Scientist: The target is a phage envelope protein from Bacteroidota, or possibly one domain of it: MFTIDQIKAAHEKVKSGADFPNYIQDLINLGVKGYDTIVSDGSVSYLGDNGFAASTEKKYDTLAVAAVANKERFIEFLVMHQDGQTDYYTFCQHAAQCGIAKWRVDIIEMSCTYYDTAENPILIEKIPA

The starting nanobody, numbered sequentially along its chain, is: QVQLVESGGGVVQPGRSLRLSCAASGFTFSNSPMGWYRQAPGKQRELVARISGSGSYTNYADSVKGRFTISRDNSKNTMYLQMNSLKPEDTAVYYCAAIANLPWFGPVPYWGQGTQVTVSS

A model of the two together, with the target as the first chain:
């Protein structure tokens, strides 16, 4: 099936947001259905057909994820990150503090959904085509 | 669809000024950090200036500090680059960029088509 190295190669071809549809097509061609980013350790699990999955390594020491989500506070931190005020690790710390346990990209729906520790969707963003 | 359209380029003599504009559409302008990049013939594209979504933070390449000023008007969805005391080495195609900080991918620029600036005596 697909490997993490194949996904990294596809990711590295993106030089502009205009390249993103090509990246999505590359993932589709590899058999990727979606991927989960795990807030507690920064690993990413890419999901394929028939239960196939491939995961990246942990990116940082375990973060404690709050048991109860705070959607409004999370949106504030997300906007700060989008504005470039926080690096990726700091954003992950903010997400954990706000009770976000993971986010999932669904390649078919072109969406990113943020989940709490109980798998409740907290926020859904559309991915630009 | 994200669109970035540069204008204001041209041919000028050294020591003169130009003002570039970048009209943006297809995204929430006030949330997006933006910047100006330039590419001279035979060289890599380089950062000239960048500005945060709110406009509170700016950074400049050393070669343009004190001469160029980046600004934005979020009510008009427009970013500007005021270029004073132009030098022949400023000759390049200038590109507008909007930076998307995407949790599900990482930072990625969207580019305009570019506008030519030529400084020659």
């Amino acid at each position: 099936m697909f490997t993490i190295d194949q996904i990294k190669a596809a990711h590295e071809k993106v030089k502009s947001g205009a390249d993103f549809p090509n990246y999505i097509q590359d993932l589709i061609n590899l058999g990727v259905k979606g991927y989960d980013t795990i807030v507690s350790d920064g690993s990413v699990s890419y999901l394929g057909d028939n239960g196939f999955a491939a995961s990246t390594e942990k990116k940082y020491d375990t973060l404690a994820v709050a048991a109860v989500a705070n959607k409004e506070r999370f949106i504030e931190f997300l906007v700060m990150h989008q504005d470039g005020q926080t690096d990726y690790y700091t954003f992950c710390q903010h997400a954990a503090q706000c009770g976000i346990a993971k986010w999932r990209v669904d390649i078919i729906e072109m969406s990113c959904t943020y989940y709490d520790t109980a798998e409740n969707p907290i926020l859904i963003e559309k991915i630009p085509a | 669809q994200v669109q970035l359209v540069e204008s204001g380029g041209g041919v000028v003599q050294p020591g003169r000024s130009l003002r570039l504009s970048c009209a943006a559409s297809g995204f929430t302008f006030s949330n997006s950090p933006m910047g100006w990049y330039r590419q001279a013939p035979g060289k890599q594209r380089e950062l000239v200036a960048r500005i945060s979504g709110s406009g509170s933070y700016t950074n400049y390449a050393d070669s343009v500090k004190g001469r160029f000023t980046i600004s934005r008007d979020n009510s008009k969805n427009t970013m500007y680059l005021q270029m004073n005391s132009l030098k022949p080495e400023d000759t390049a195609v200038y590109y507008c960029a909007a930076i998307a900080n995407l949790p599900w991918f990482g930072p990625v620029p969207y580019w305009g088509q570019g506008t030519q600036v030529t400084v020659s005596s």

Colleague: All structures and binding outcomes here are computed predictions, with nothing measured in an assay.

Scientist: The first trial is P33L/P109S, in the binder's CDR1 and CDR3. What happens?

Colleague: Predicted affinity falls. Binder P33 rests against target D83, while P109 touches target S16 and hydrogen-bonds through its backbone to S16 and G17. The variant cannot be placed reliably. Losing prolines may loosen the loops, but neither mutation can be singled out.

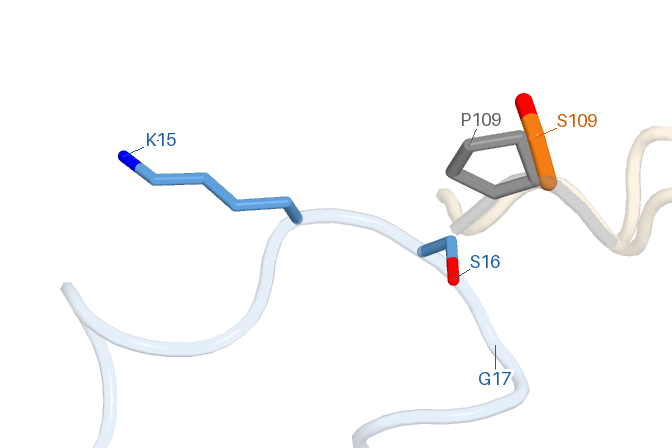
P109S, with the old side chain gray, the new one orange, and target K15, S16 and G17 blue. In every panel, a dashed line is a polar contact in that particular model; a bond that most other predictions lack is treated as absent in the text.

Scientist: What about P103N, in CDR3?

Colleague: Predicted affinity is lower than the start's. Binder P103 lies against target F91 and W103, and its backbone hydrogen-bonds to that tryptophan. There is no dependable pose for asparagine, whose polar amide probably suits this aromatic surface less than proline's ring does.

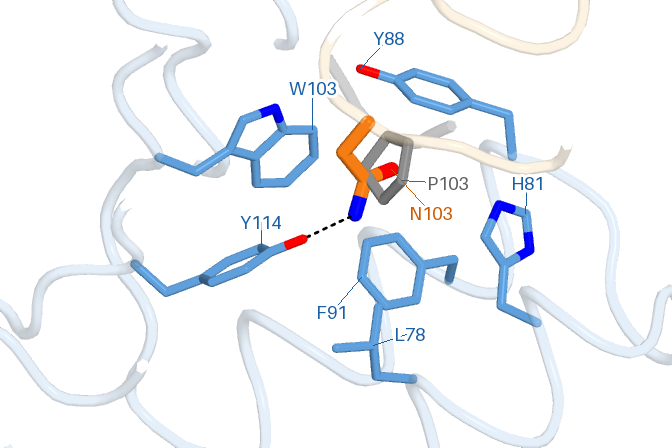
P103N among target L78, H81, F91 and W103.

Scientist: And N101R/F105P, in the same loop?

Colleague: Predicted affinity falls steeply. Binder N101 hydrogen-bonds to the backbone of target H81 and Q82. F105 nestles among target H11, V14, F20 and Y23, with a backbone hydrogen bond to H11. The new contacts are uncertain. Arginine adds bulk and charge, proline restricts the backbone, and either could be responsible.

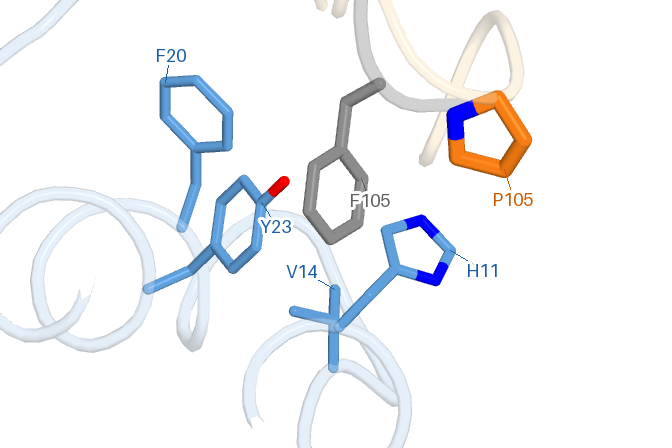
F105P beside target H11, V14, F20 and Y23.

Scientist: How does an aromatic ring fare at 103, with P103F?

Colleague: Predicted affinity is much lower. Phenylalanine might seem a natural partner for target F91 and W103, yet no trustworthy pose emerges. The site may depend on proline's compactness or rigidity more than on hydrophobicity alone.

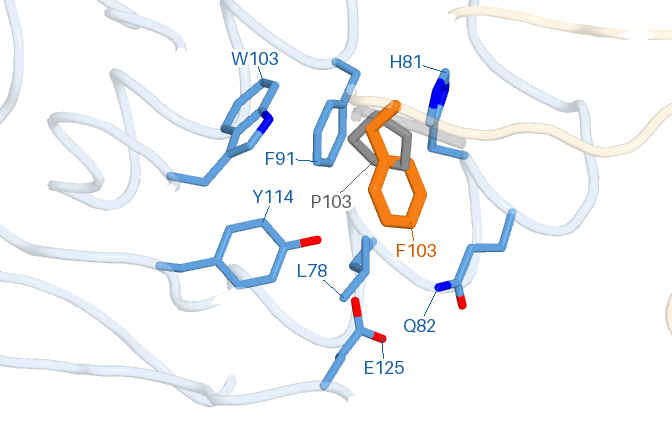
P103F with target H81, F91, W103 and Y114.

Scientist: What does G53D do in CDR2?

Colleague: Predicted affinity falls, so the start remains the working design. The backbone of binder G53 hydrogen-bonds to target D83. The aspartate's placement is unresolved, but repulsion between neighboring carboxylates is a plausible cost.

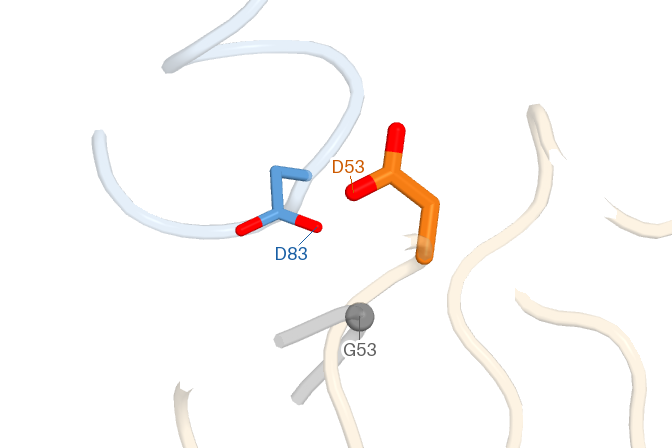
G53D near target D83.

Scientist: Back in CDR3, what comes of P109F?

Colleague: Predicted affinity rises, and this becomes the working design. F109 keeps the backbone hydrogen bond with target G17, though proline's contacts with S16 are absent in this model. Elsewhere, binder S52 now touches target D83, and S54 hydrogen-bonds to it. The new ring shows no steady packing against the target, so its own contribution is unexplained.

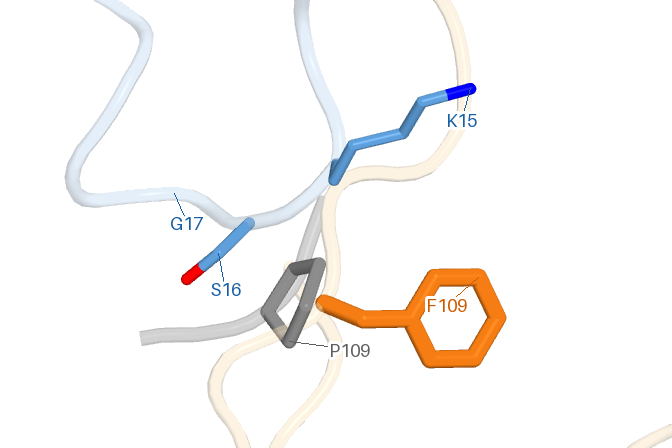
P109F alongside target K15, S16 and G17.

Scientist: Suppose we add the CDR3 pair P103L/Y110L to that.

Colleague: Predicted affinity falls a long way. The pair replaces the proline against target F91 and W103 and the tyrosine against target G17, and neither leucine can be located with confidence. This fits the earlier losses at 103, although Y110L may contribute.

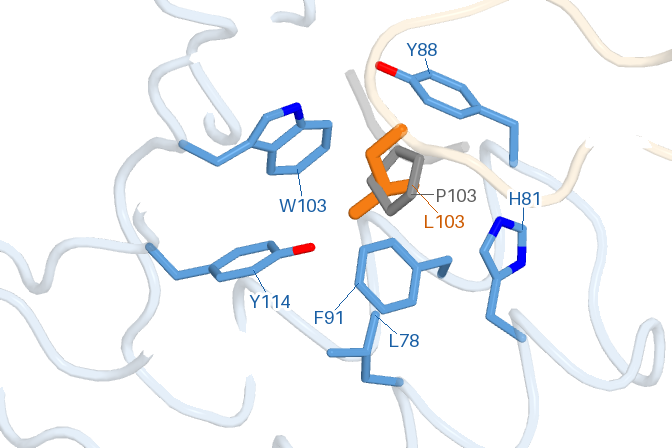
P103L amid target L78, Y88, F91 and W103.

Scientist: What about V108L, also in CDR3?

Colleague: Predicted affinity is higher, and V108L joins P109F in the working design. Valine touches target G17, whereas leucine also reaches target F20. Its extra carbon seems to bridge the gap to that hydrophobic ring.

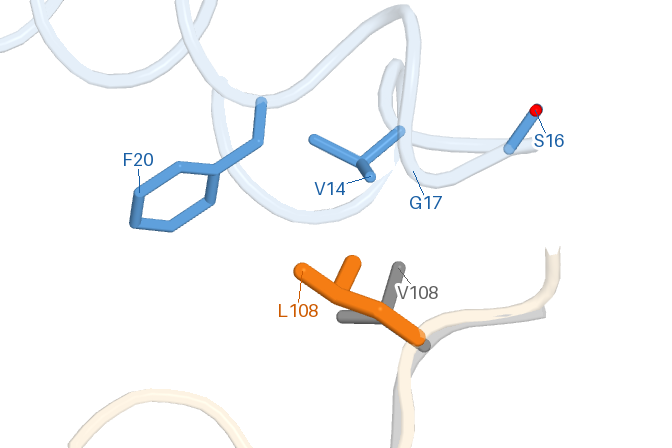
V108L facing target V14, S16, G17 and F20.

Scientist: And a small polar residue nearby, F105S?

Colleague: Predicted affinity is about the same, and the working design keeps F105. Phenylalanine contacts target H11, V14, F20 and Y23, while serine retains only F20. Binder W104 also loses touch with target V105. The contacts do not explain why shedding so much packing matters so little.

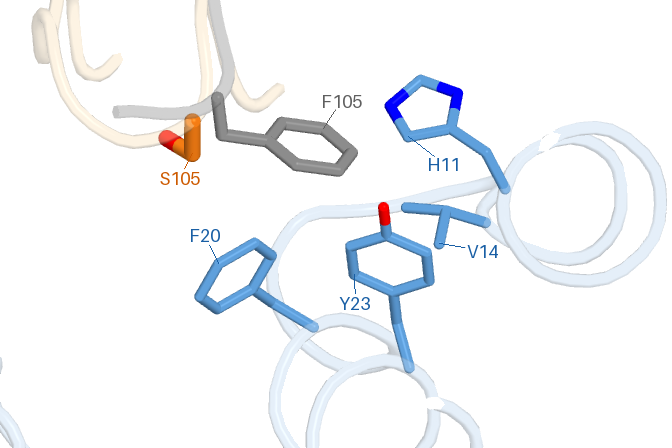
F105S with target H11, V14, F20 and Y23.

Scientist: How does Y57T/P103W turn out, spanning CDR2 and CDR3?

Colleague: Predicted affinity is far lower. In the working design, Y57 leans on target Q85, and P103 fits against target F91, W103 and Y114. The variant has no reliable pose. Tryptophan is probably too large for proline's place, but this trial cannot separate that from the loss of Y57.

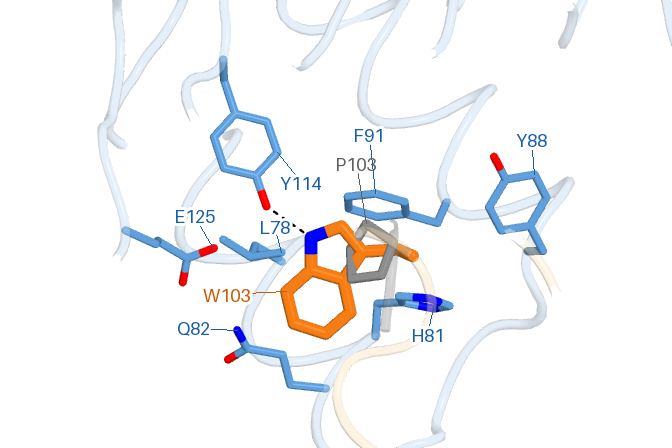
P103W among target L78, H81, F91 and Y114.

Scientist: What happens with N101D, in CDR3?

Colleague: Predicted affinity falls sharply. Aspartate still touches target H81, as binder P103 now does too, but asparagine's hydrogen bond to the H81 backbone disappears. An amide can donate a hydrogen bond to a backbone carbonyl and a carboxylate cannot, which, along with the added charge, likely explains the loss.

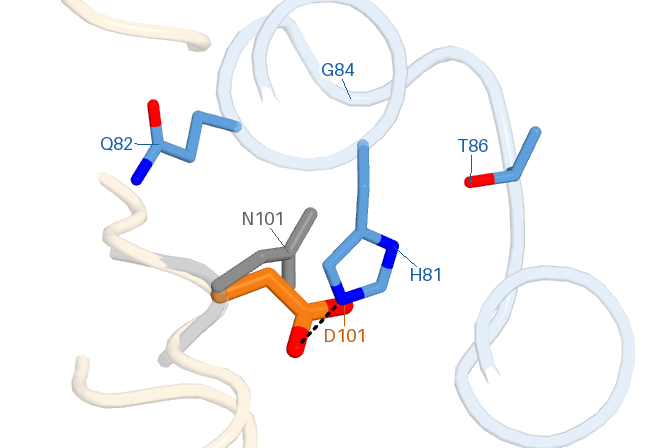
N101D beside target H81, Q82, G84 and T86.

Scientist: And the CDR2 pair G53S/T58I?

Colleague: Predicted affinity rises greatly, and both mutations enter the working design. Glycine bonds to target D83 only through its backbone, while serine uses both backbone and hydroxyl. Binder residue 58 has no lasting target contact before or after.

Binder N101 also gains packing and a hydrogen bond with target Q82, and P103 reaches target H81. Meanwhile, binder S52 and S54 lose contacts with target D83, and P33 with target G84. A neutral donor beside D83 would make sense of serine faring better than aspartate, but its effect is not isolated from T58I.

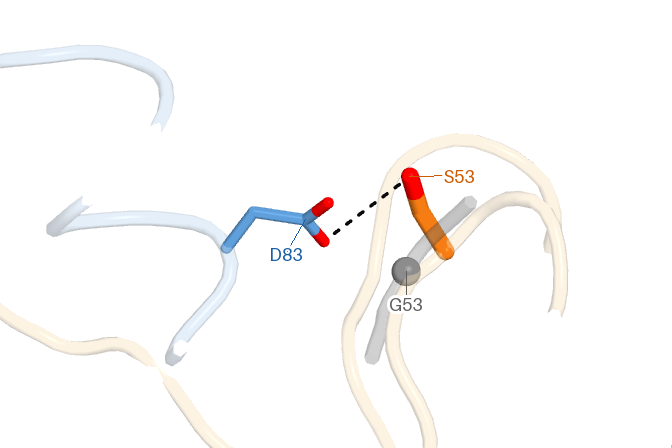
G53S next to target D83.

Scientist: What does Y110H do at the end of CDR3?

Colleague: Predicted affinity is essentially unchanged, so Y110 stays. Histidine lies against target G17 just as tyrosine does. Glycine leaves the backbone exposed, and either flat ring appears able to cover it.

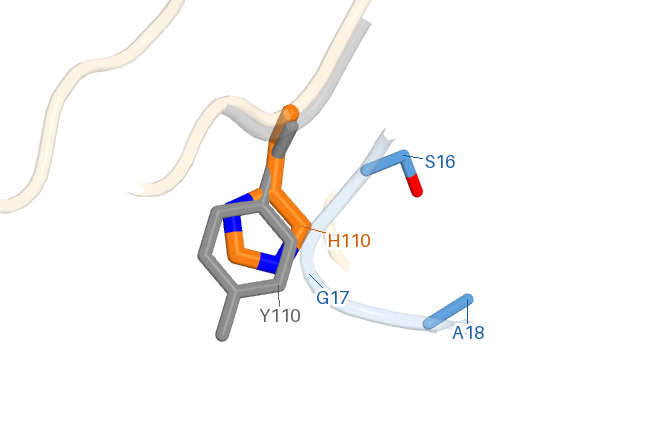
Y110H by target S16, G17 and A18.

Scientist: Then how about Y57V/Y110R, replacing a tyrosine in both CDR2 and CDR3?

Colleague: That gives much lower predicted affinity. Valine preserves the contact with target Q85, but arginine leaves target G17 and finds no steady partner. Binder N101 shifts its hydrogen bond from target Q82 to H81, and the backbone bonding of S53 to target D83 rearranges. Losing the ring over G17 may matter, though V57 could share the blame.

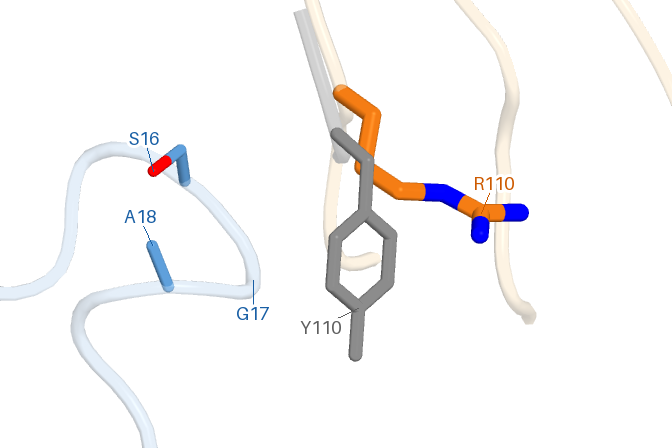
Y110R near target S16, G17 and A18.

Scientist: What is the outcome of F109S, in CDR3?

Colleague: Predicted affinity falls heavily. Serine keeps the backbone hydrogen bonds that F109 makes to target S16 and G17 in the working design, so the local contacts offer no explanation. Farther off, binder N101 moves from target Q82 to H81, and P103 loses target L78. Perhaps phenylalanine helps hold the loop's shape.

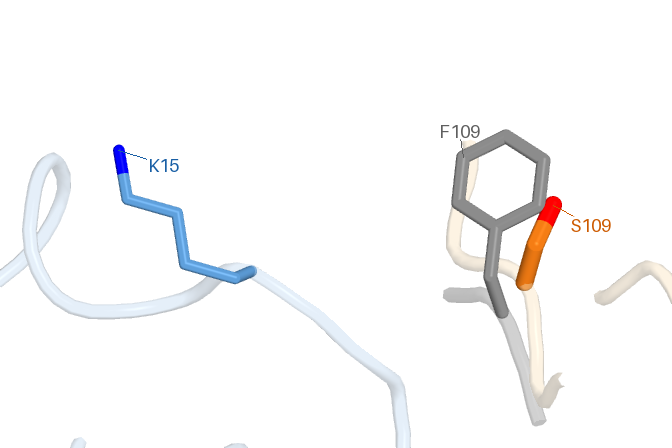
F109S with target K15.

Scientist: And changing both its neighbors, with L108F/Y110M?

Colleague: Predicted affinity ends up far lower. F108 keeps target G17 and picks up V14 and S16, but gives up leucine's contact with F20. M110 touches target S16 instead of G17. Among other rearrangements, binder F109 loses its backbone hydrogen bond with G17. The pair may unseat this stretch of CDR3, with each mutation's share unknown.

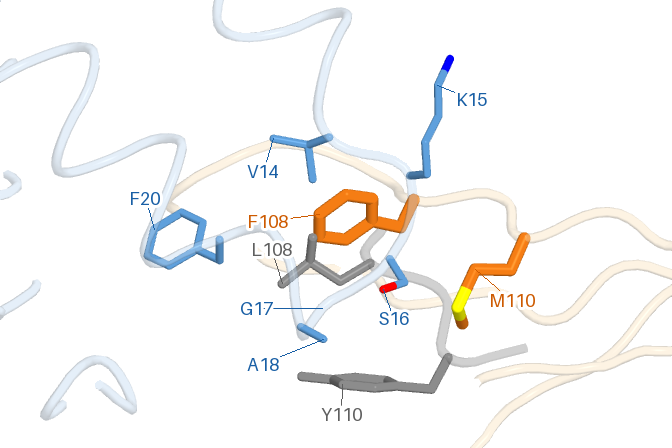
L108F/Y110M around target V14, S16, G17 and F20.

Scientist: What follows from Y57Q/W104Y, in CDR2 and CDR3?

Colleague: A large fall in predicted affinity. Binder W104 sits among target F20, V105, C112, I127 and P128, with a backbone hydrogen bond to Y35, while binder Y57 touches target Q85. In the variant, the nanobody shifts position and neither new residue holds a steady contact. Tyrosine may be too small and polar for tryptophan's hydrophobic pocket, though Y57Q could also play a part.

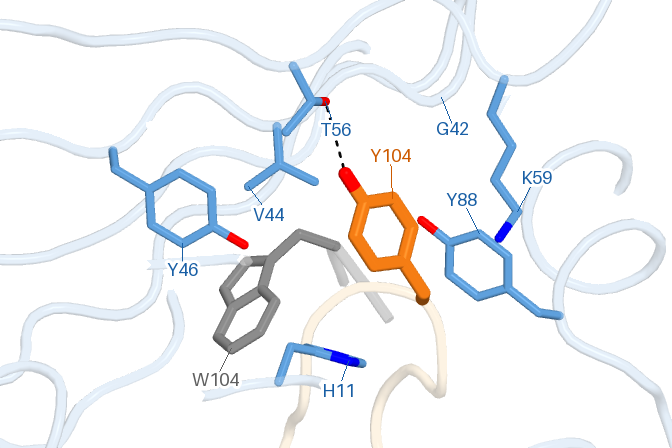
W104Y, with the old binder overlaid on the new pose, and target residues including H11, V44, Y46 and Y88.

Scientist: How about an acidic residue in CDR3, with F109E?

Colleague: Predicted affinity is much lower than the working design's. Glutamate retains the backbone hydrogen bond with target G17 but loses the one to S16. Binder framework residue W111 loses its bond to the backbone of target K15, and N101 switches from target Q82 to H81. As with serine, a polar replacement may support the loop less well than phenylalanine.

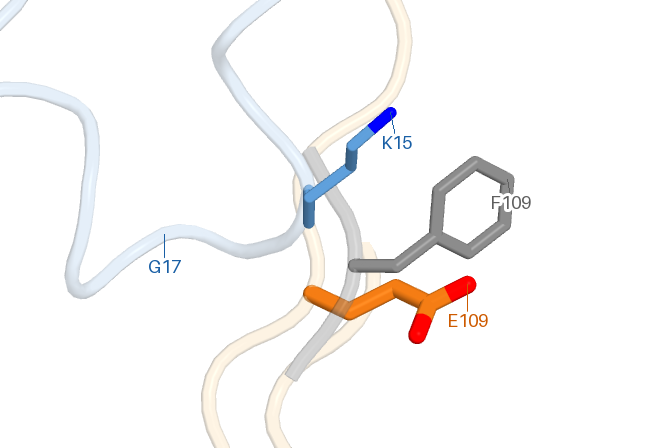
F109E beside target K15 and G17.

Scientist: Which design ranks highest overall?

Colleague: The one carrying G53S/T58I/V108L/P109F, with a confidently modelled interface and far higher predicted affinity than the start. Its sequence is: QVQLVESGGGVVQPGRSLRLSCAASGFTFSNSPMGWYRQAPGKQRELVARISSSGSYINYADSVKGRFTISRDNSKNTMYLQMNSLKPEDTAVYYCAAIANLPWFGPLFYWGQGTQVTVSS

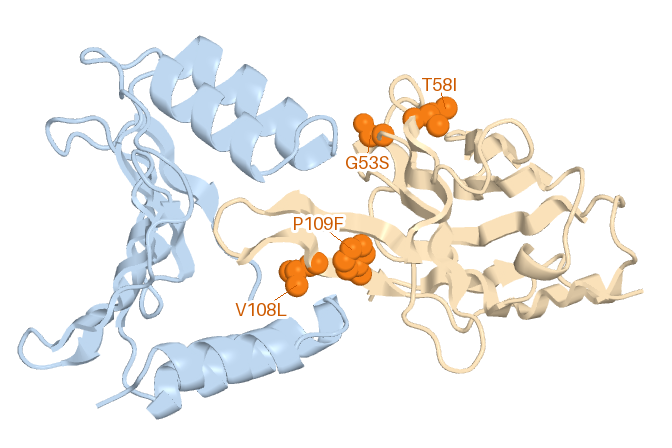
The whole final complex, with the target pale blue, the binder pale orange, and the G53S/T58I/V108L/P109F side chains as orange spheres.

Scientist: So what does this target want from a binder?

Colleague: The predictions favor a largely hydrophobic CDR3, with compact proline at 103 against target F91 and W103, tryptophan at 104 in the pocket around target F20 and I127, and leucine at 108 reaching F20. They prefer phenylalanine at 109, although its contacts run through the backbone. Tyrosine and histidine serve about equally at 110, and 105 tolerates serine despite phenylalanine's broad packing.

Along target H81 to D83, they favor neutral hydrogen-bond donors: asparagine at binder 101 and serine at 53, the latter seen only together with I58. They argue against acidic residues at 53, 101 and 109, serine at 109, and every tested replacement of P103. Keeping Y57, W104 and a ring at 110, and avoiding phenylalanine at 108, also looks prudent, though that evidence comes from paired mutations.